# Side-chain replacements in a minibinder for ribosomal protein L7/L12

The target is the bacterial 50S ribosomal protein L7/L12: MADEAQKSETVEVPEKFKALVEQIEKLTALELSDNVELTAAGANKISVIKIVREVTQKGLKEAKDMVDGAPKVVKEGATKEEADELKKKLEEAGAQVTLK

The starting binder is a helical protein of 94 residues: SLSEDVREQIAILVELVEEGDPAGAGSMMMQFLRQQGMSEKELVEAIRRIIREEPGFRERVRKAAEKLRRALEEMPEDKELEALRRAFVAAANQ

A model of the two together, with the target as the first chain:
């Protein structure tokens, strides 16, 4: 009985089933966290404009207009990993960001 | 270091003046300099370095400086914009 936790023989079947359900739930959560909103440009607008242009693939003037028009969604349909990475990048440039 | 990121931000500043409304460009320059810990003199030298590597950039800087000059006719009290124009002129003339 004490060794069953280490071997996990009986628990492995429920664990595989549980793990599969958790993977499905994790994918659903990624879909729910898929928009990146710039709420304020902060103290280095040029760096933020650079990032927004890279992400949106828009022209420089359009990217500046988006940054000046904050709050503004700059990325839709991002996975959680993509959204977290972009949020970090924008925050390192001094921006304020919300994930929706 | 002043490498790729600084070069790209300087190029963006020049392009924003060329293509956009130069109002506010002086403030953006000052924010950039503050973040980088750079003086205006160091900005001039950075622009000169870009011109050595990309000679066509000199003419872009000259055009941007002329646009700033025209904007300053309408905003003569914008000291930050005047400083930006002076930096562009200094960089493009050497």
């Amino acid at each position: 009985m004490a060794d069953e936790a280490q071997k996990s023989e009986t628990v492995e079947v429920p664990e595989k089933f549980k793990a599969l359900v958790e993977q499905i739930e994790k994918l659903t959560a990624l879909e729910l966290s898929d928009n990146v909103e710039l709420t304020a440009a902060g103290a280095n607008k040029i760096s933020v404009i650079k990032i927004v242009r890279e992400v949106t693939q828009k022209g420089l003037k359009e990217a500046k207009d988006m940054v000046d028009g904050a709050p503004k969604v700059v990325k839709e349909g991002a996975t959680k990993e993509e959204a977290d990475e972009l949020k970090k990048k924008l925050e390192e440039a001094g921006a304020q960001v919300t994930l929706k | 270091s002043l490498s790729e990121d600084v070069r790209e931000q300087i190029a963006i500043l020049v392009e924003l003046v060329e293509e956009g409304d130069p109002a506010g460009a002086g403030s953006m320059m000052m924010q950039f300099l503050r973040q980088q810990g750079m003086s205006e003199k160091e900005l001039v030298e950075a622009i000169r370095r870009i011109i050595r590597e990309e000679p066509g950039f000199r003419e872009r800087v000259r055009k941007a400086a002329e646009k700033l000059r025209r904007a300053l006719e309408e905003m003569p009290e914008d000291k930050e914009l005047e400083a930006l124009r002076r930096a562009f002129v200094a960089a493009a003339n050497q």

The site on the target combines hydrophobic I46, I49 and L60 with basic K45, K50, R53 and K64, acidic E54, S47, and a loop running from G42 to N44. The binder meets it with its first two helices. Nothing here is measured in an assay: all structures and binding outcomes are computational predictions.

Each mutant is compared with the parent, the best design so far, which is initially the starting binder. Replacements are always in the binder.

## L13P/L16R

What would you expect from L13P/L16R?

Result: Expect much weaker binding. In the parent's first helix, L13 rests on target I46, and L16 on target L60 and K64. The mutant has no reliable pose. Proline probably disrupts the helix, and arginine brings positive charge near that lysine.

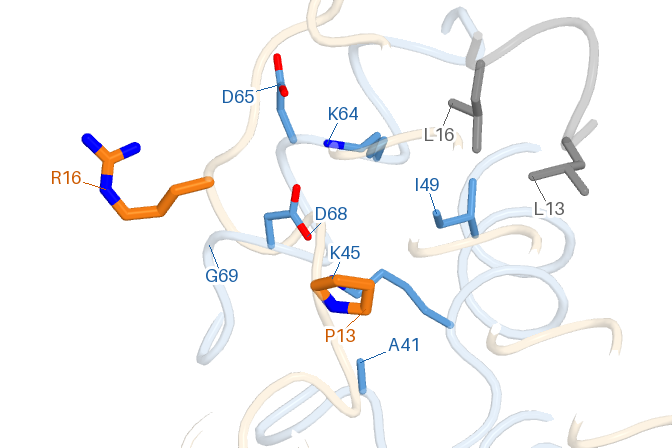
L16R and L13P on the parent's pose near target K45, I49 and K64, with old side chains gray, new ones orange and target residues blue. Each close-up shows one of several predicted models, with close polar atoms joined by dashes; the text follows the consensus of the predictions, so the two can differ.

## I12L/E15V/L16K

I12L/E15V/L16K: keep or toss?

Result: Toss; predicted binding worsens greatly, with no dependable placement. The parent's I12, in the first helix, sits against target I46, K50 and L60, while E15 forms a salt bridge with target R53. Valine cannot make that bridge, and K16 adds a charge that this basic site may repel.

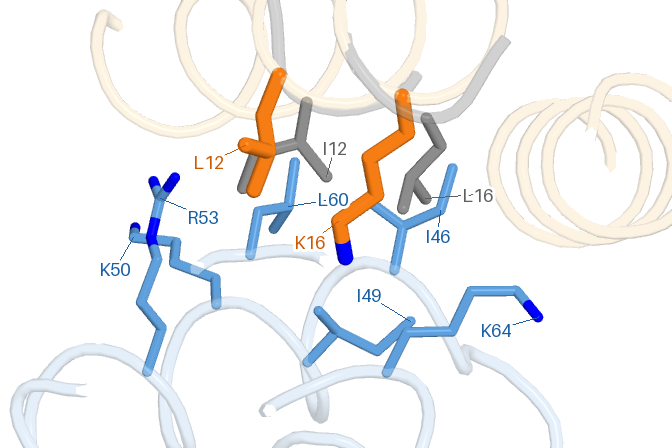
I12L and L16K on the parent's pose, with target I46, L60 and K64.

## I12W/Q31I/Q35N

Does I12W/Q31I/Q35N sacrifice binding strength?

Result: Yes, a great deal is predicted to go, and the pose is uncertain. Tryptophan may be too bulky for the space I12 fills. The other replacements alter the second helix, where Q31 touches target A43 and Q35 hydrogen-bonds to target N44.

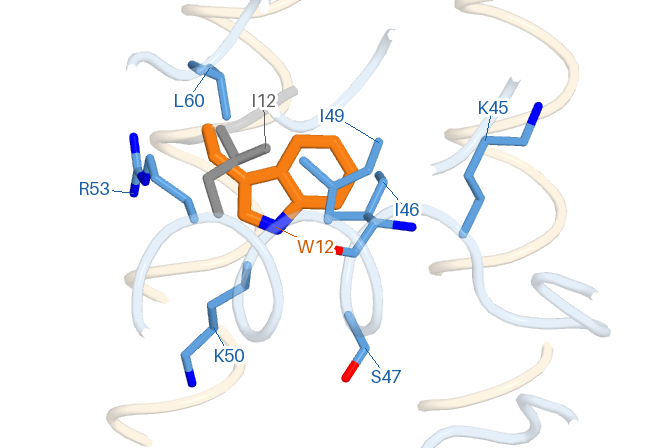
I12W on the parent's pose, among target I46, K50 and L60.

## D5R/Q35L

How would you expect D5R/Q35L to fare?

Result: Expect far weaker binding, with no trustworthy pose. Early in the first helix, the parent's D5 forms a salt bridge with target K50, so arginine plausibly turns attraction into repulsion. Leucine also cannot reproduce Q35's hydrogen bond to target N44.

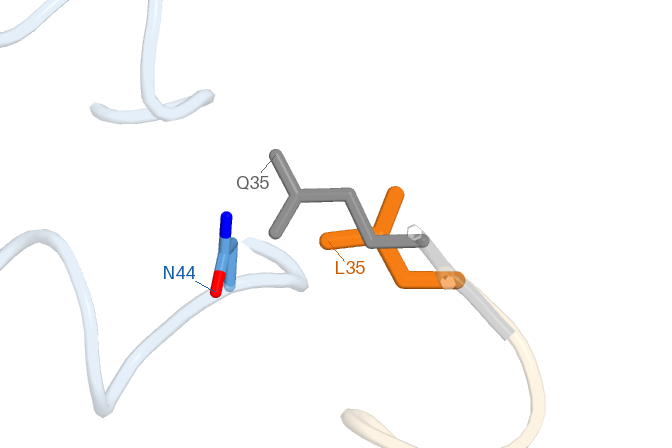
Q35L beside target N44.

## D5N/Q31L

Is D5N/Q31L one to keep or toss?

Result: Toss; computed binding falls sharply, and the model cannot settle the binder's position. Asparagine has nearly aspartate's shape but lacks the charge that pairs with target K50. That loss may matter, though the leucine replacing polar Q31 beside target A43 could also be responsible.

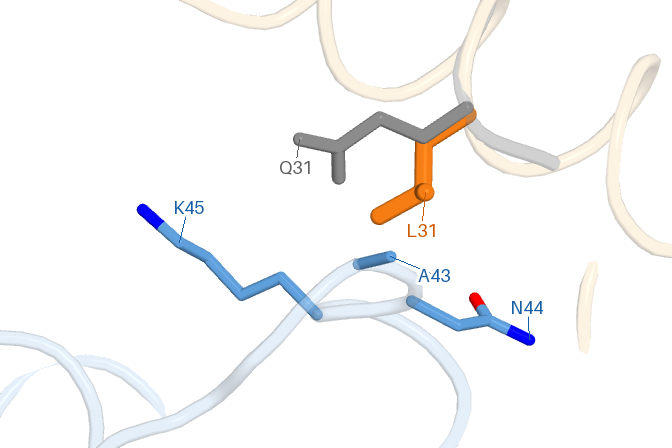
Q31L on the parent's pose, near target A43, N44 and K45.

## Q9N/E15V

Does Q9N/E15V cost binding strength?

Result: Yes, the predicted cost is large, and no clear pose emerges. The parent's Q9 reaches from the first helix to target I46 and S47, and the shorter asparagine may fall short. Valine again removes the acid facing target R53.

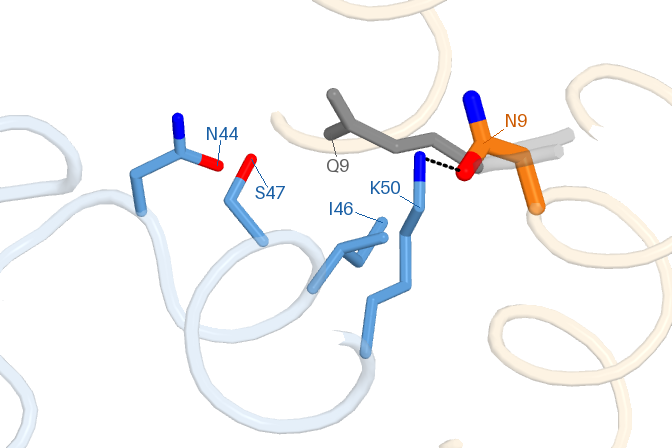
Q9N near target N44, I46 and S47.

## Q9E/I12R/Q35I

What would you expect if Q9E/I12R/Q35I were applied?

Result: Expect much weaker binding and an unresolved pose. The likeliest problem is arginine where I12 contacts target I46, K50 and L60, a hydrophobic patch edged with positive charge. Q9E also charges a neutral contact, and Q35I removes a hydrogen-bonding group beside target N44.

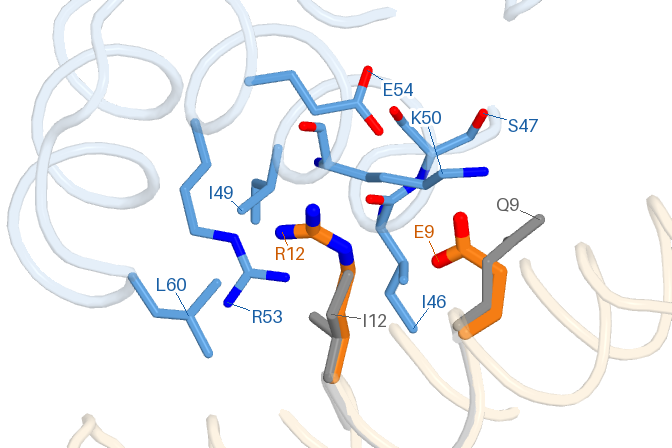
I12R and Q9E on the parent's pose, with target I46, S47, K50 and L60.

## K41E/K63R/A87V

K41E/K63R/A87V: keep or toss?

Result: Keep; predicted binding improves, and this mutant becomes the parent. The replacements lie in the third, fourth and fifth helices, and none holds a lasting contact with the target before or after. Elsewhere, binder Q31 gains a hydrogen bond to the backbone of target K45. An indirect effect on helix packing or overall charge is possible, but the contacts do not reveal which replacement helps or how.

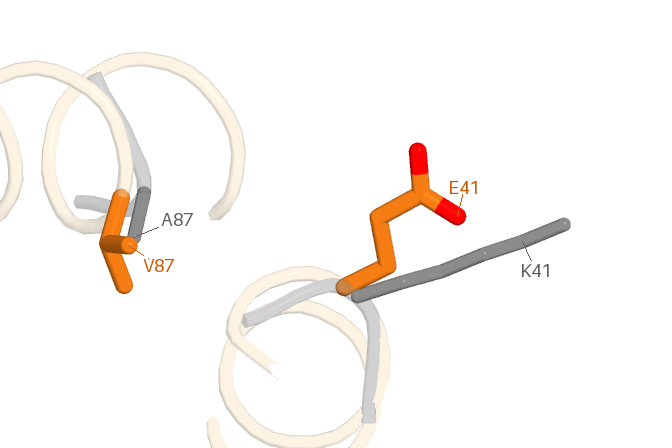
K41E and A87V, with no target residue near enough to draw.

## E8Q/I12W/M28V

Does E8Q/I12W/M28V give up binding strength?

Result: Yes, a large amount in the model, which finds no convincing pose. E8, in the first helix, pairs with target K50 but lies near the like-charged target E54; glutamine would end both interactions. Tryptophan may crowd position 12, and valine shortens M28, which extends from the second helix to target K45 and I46.

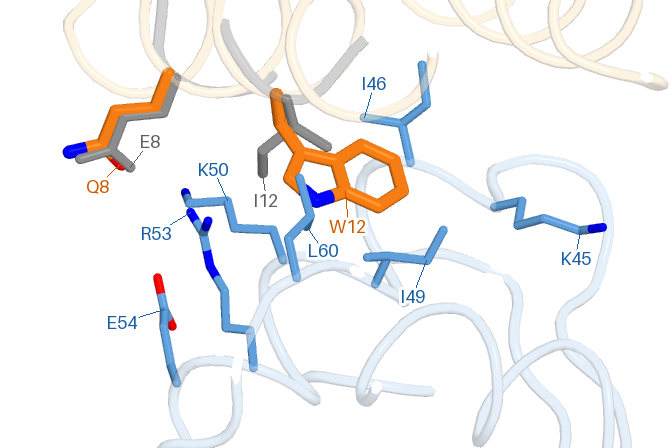
I12W and E8Q on the parent's pose, near target I46, K50 and E54.

## I12V/L16V/M28F

What should you expect of I12V/L16V/M28F?

Result: Expect far weaker binding, without a reliable pose. All the side chains stay hydrophobic, which suggests that shape matters too. The valines may leave gaps around target I46 and L60, while a rigid phenyl ring may fit target K45 and I46 less well than flexible methionine.

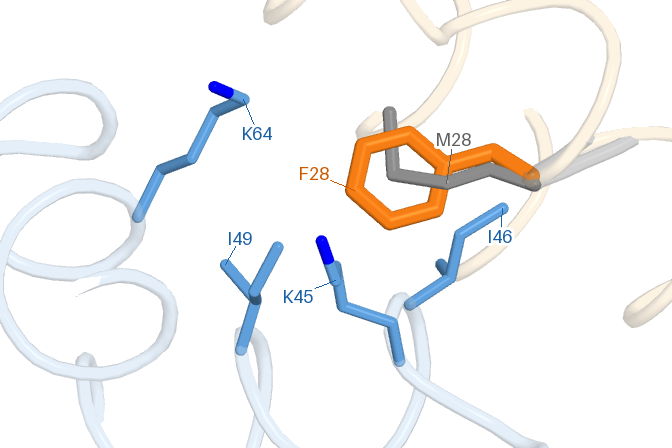
M28F on the parent's pose, near target K45 and I46.

## L13I/E15L

Would you keep or toss L13I/E15L?

Result: Toss; modelled binding is much worse, and the pose shifts. I13 still touches target I46. L15 retains contact with target L60 and reaches target K61 and K64, but cannot form the salt bridge to target R53.

Binder E8 switches its bridge from target K50 to R53. Binder Q9 loses target S47, I12 gains target I49, and L16 leaves target L60 while picking up target K45. This suggests that the acid at position 15 helps hold the helix in register, although L13I may contribute to the shift.

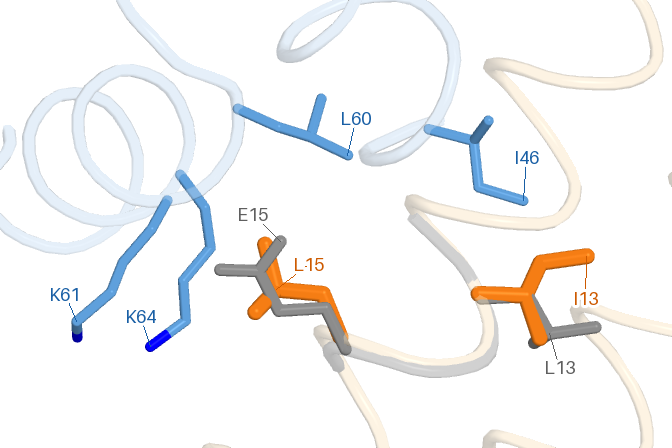
E15L and L13I near target I46, L60, K61 and K64, with the parent laid onto the mutant's pose.

## L16W/M28W

Does L16W/M28W sacrifice binding strength?

Result: Yes, heavily by prediction, leaving the placement in doubt. The parent's L16 and M28 lie against target L60 and K64, and target K45 and I46, respectively. Large indole rings at both positions may keep the helices from seating.

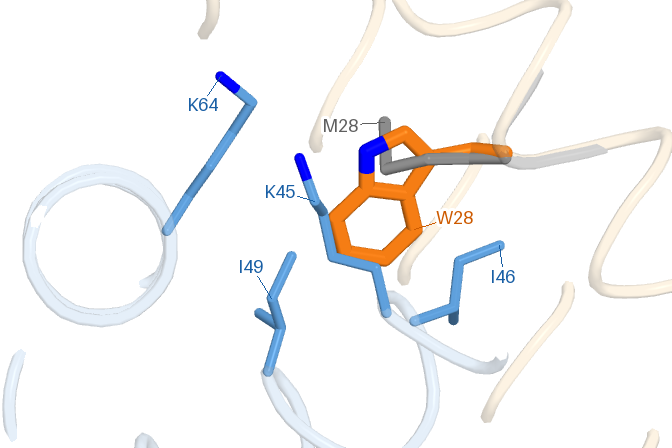
M28W on the parent's pose, near target K45, I46 and I49.

## Q9R/I12L/E15R

What would you expect from Q9R/I12L/E15R?

Result: Expect much weaker binding and no well-defined pose. E15R swaps the partner of target R53 for a like charge, and Q9R adds another near target I46 and S47. Repulsion is a plausible cause, and it obscures any effect of the milder I12L.

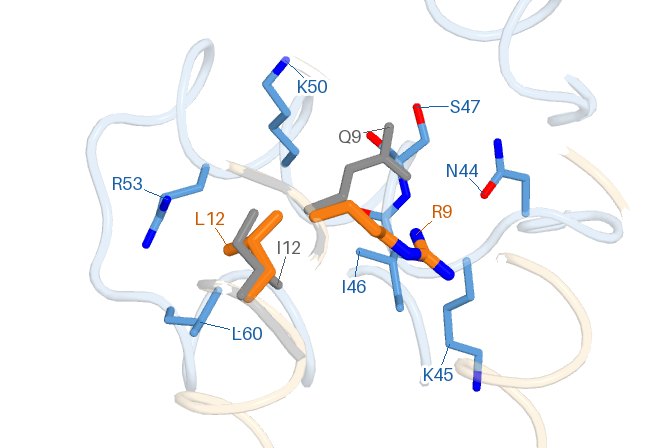
I12L and Q9R on the parent's pose, with target I46, S47 and K50.

## Q35A/R49E

Q35A/R49E: keep or toss?

Result: Keep; predicted binding improves, making this the new parent. In the outgoing parent, Q35 touches target N44 without the hydrogen bond seen at the start, and helix-friendly alanine preserves the touch. Position 49, in the binder's third helix, has no lasting target contact either way. R49E makes the binder more negative, which may suit the basic site, but the contacts do not explain the gain and neither replacement is tested alone.

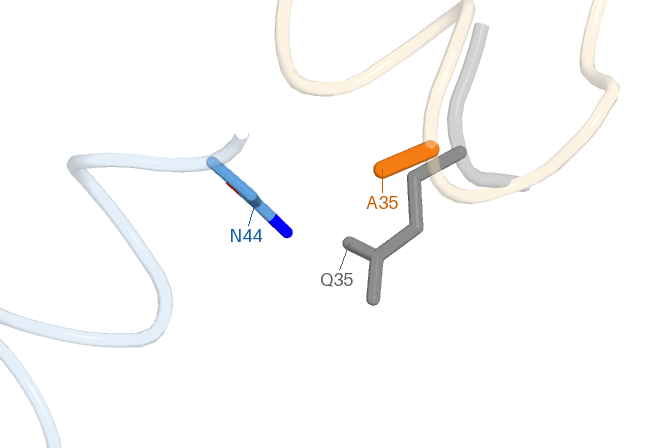
Q35A beside target N44.

## E15D/L16Y/F32Q

Does E15D/L16Y/F32Q cost binding strength?

Result: Yes, the computed loss is large, with no credible pose. Aspartate keeps the charge but may not reach target R53, and tyrosine enlarges the side chain against target L60 and K64. F32, in the second helix, only grazes target N44 and I46, so glutamine there might act more on the binder's own packing.

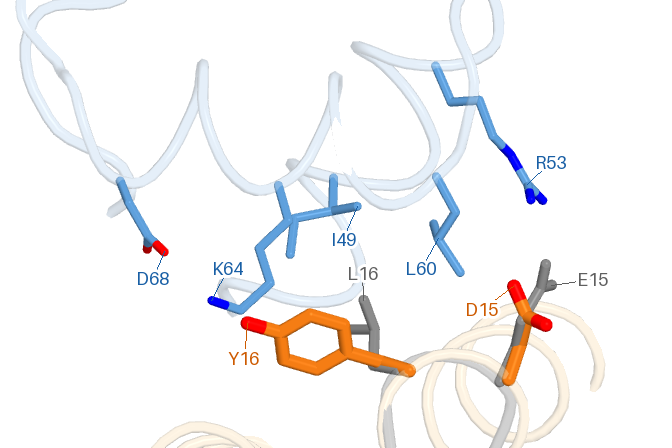
L16Y and E15D on the parent's pose, near target R53, L60 and K64.

## E8V/L16Y

How would you expect E8V/L16Y to fare?

Result: Expect far weaker binding. V8 still touches target K50, but loses the salt bridge along with the unfavorable charge near target E54. Y16 keeps target K64 and contacts target I49 instead of L60. Binder I12 also loses target L60, and Q31 loses its hydrogen bond to the target K45 backbone. The ring may unsettle the packing just as a charged anchor disappears.

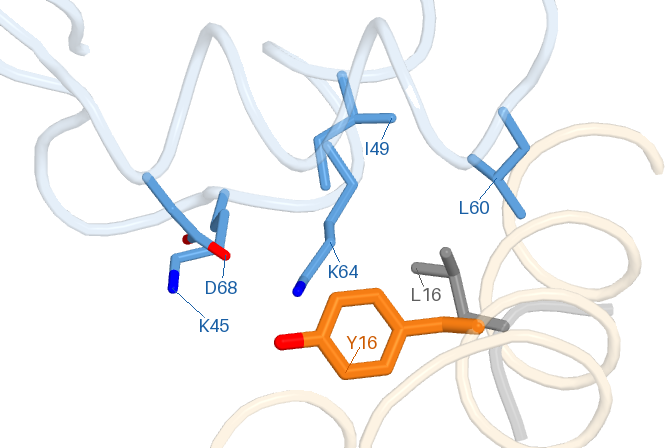
L16Y among target K45, I49, L60 and K64.

## The final design

The best design carries K41E/K63R/A87V and Q35A/R49E, and is predicted to bind far better than the starting binder: SLSEDVREQIAILVELVEEGDPAGAGSMMMQFLRAQGMSEEELVEAIREIIREEPGFRERVRRAAEKLRRALEEMPEDKELEALRRVFVAAANQ

Its modelled interface is well defined and retains the original salt bridges. Compared with the start, Q31 hydrogen-bonds to the target K45 backbone, Q9 hydrogen-bonds to target N44, and I12 also contacts target R53.

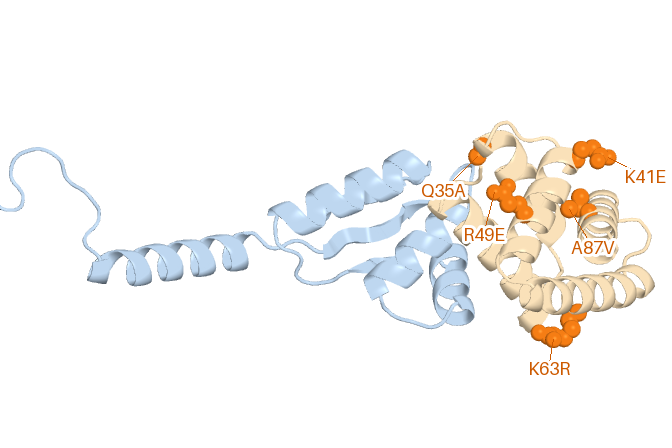
The final complex, with the target pale blue, the binder pale orange and side chains that differ from the start as orange spheres.

## What does this target want from a binder?

The predictions favor medium-sized hydrophobic side chains over target I46 and L60, supplied by binder I12, L13, L16 and M28. Alongside them they favor acids: D5 and E8 for target K50, and E15 for target R53. Glutamines at binder positions 9 and 31 provide hydrogen bonds around target N44 and K45, while alanine suffices at position 35.

They disfavor mutants that remove those acids, add positive charge to the binding face, put proline in the first helix, or crowd the hydrophobic contacts with aromatic rings. Every mutant combines replacements, so these preferences are inferred from groups. Both predicted gains leave the central contact residues intact and make the binder more negative away from the interface, though charge is not established as their cause.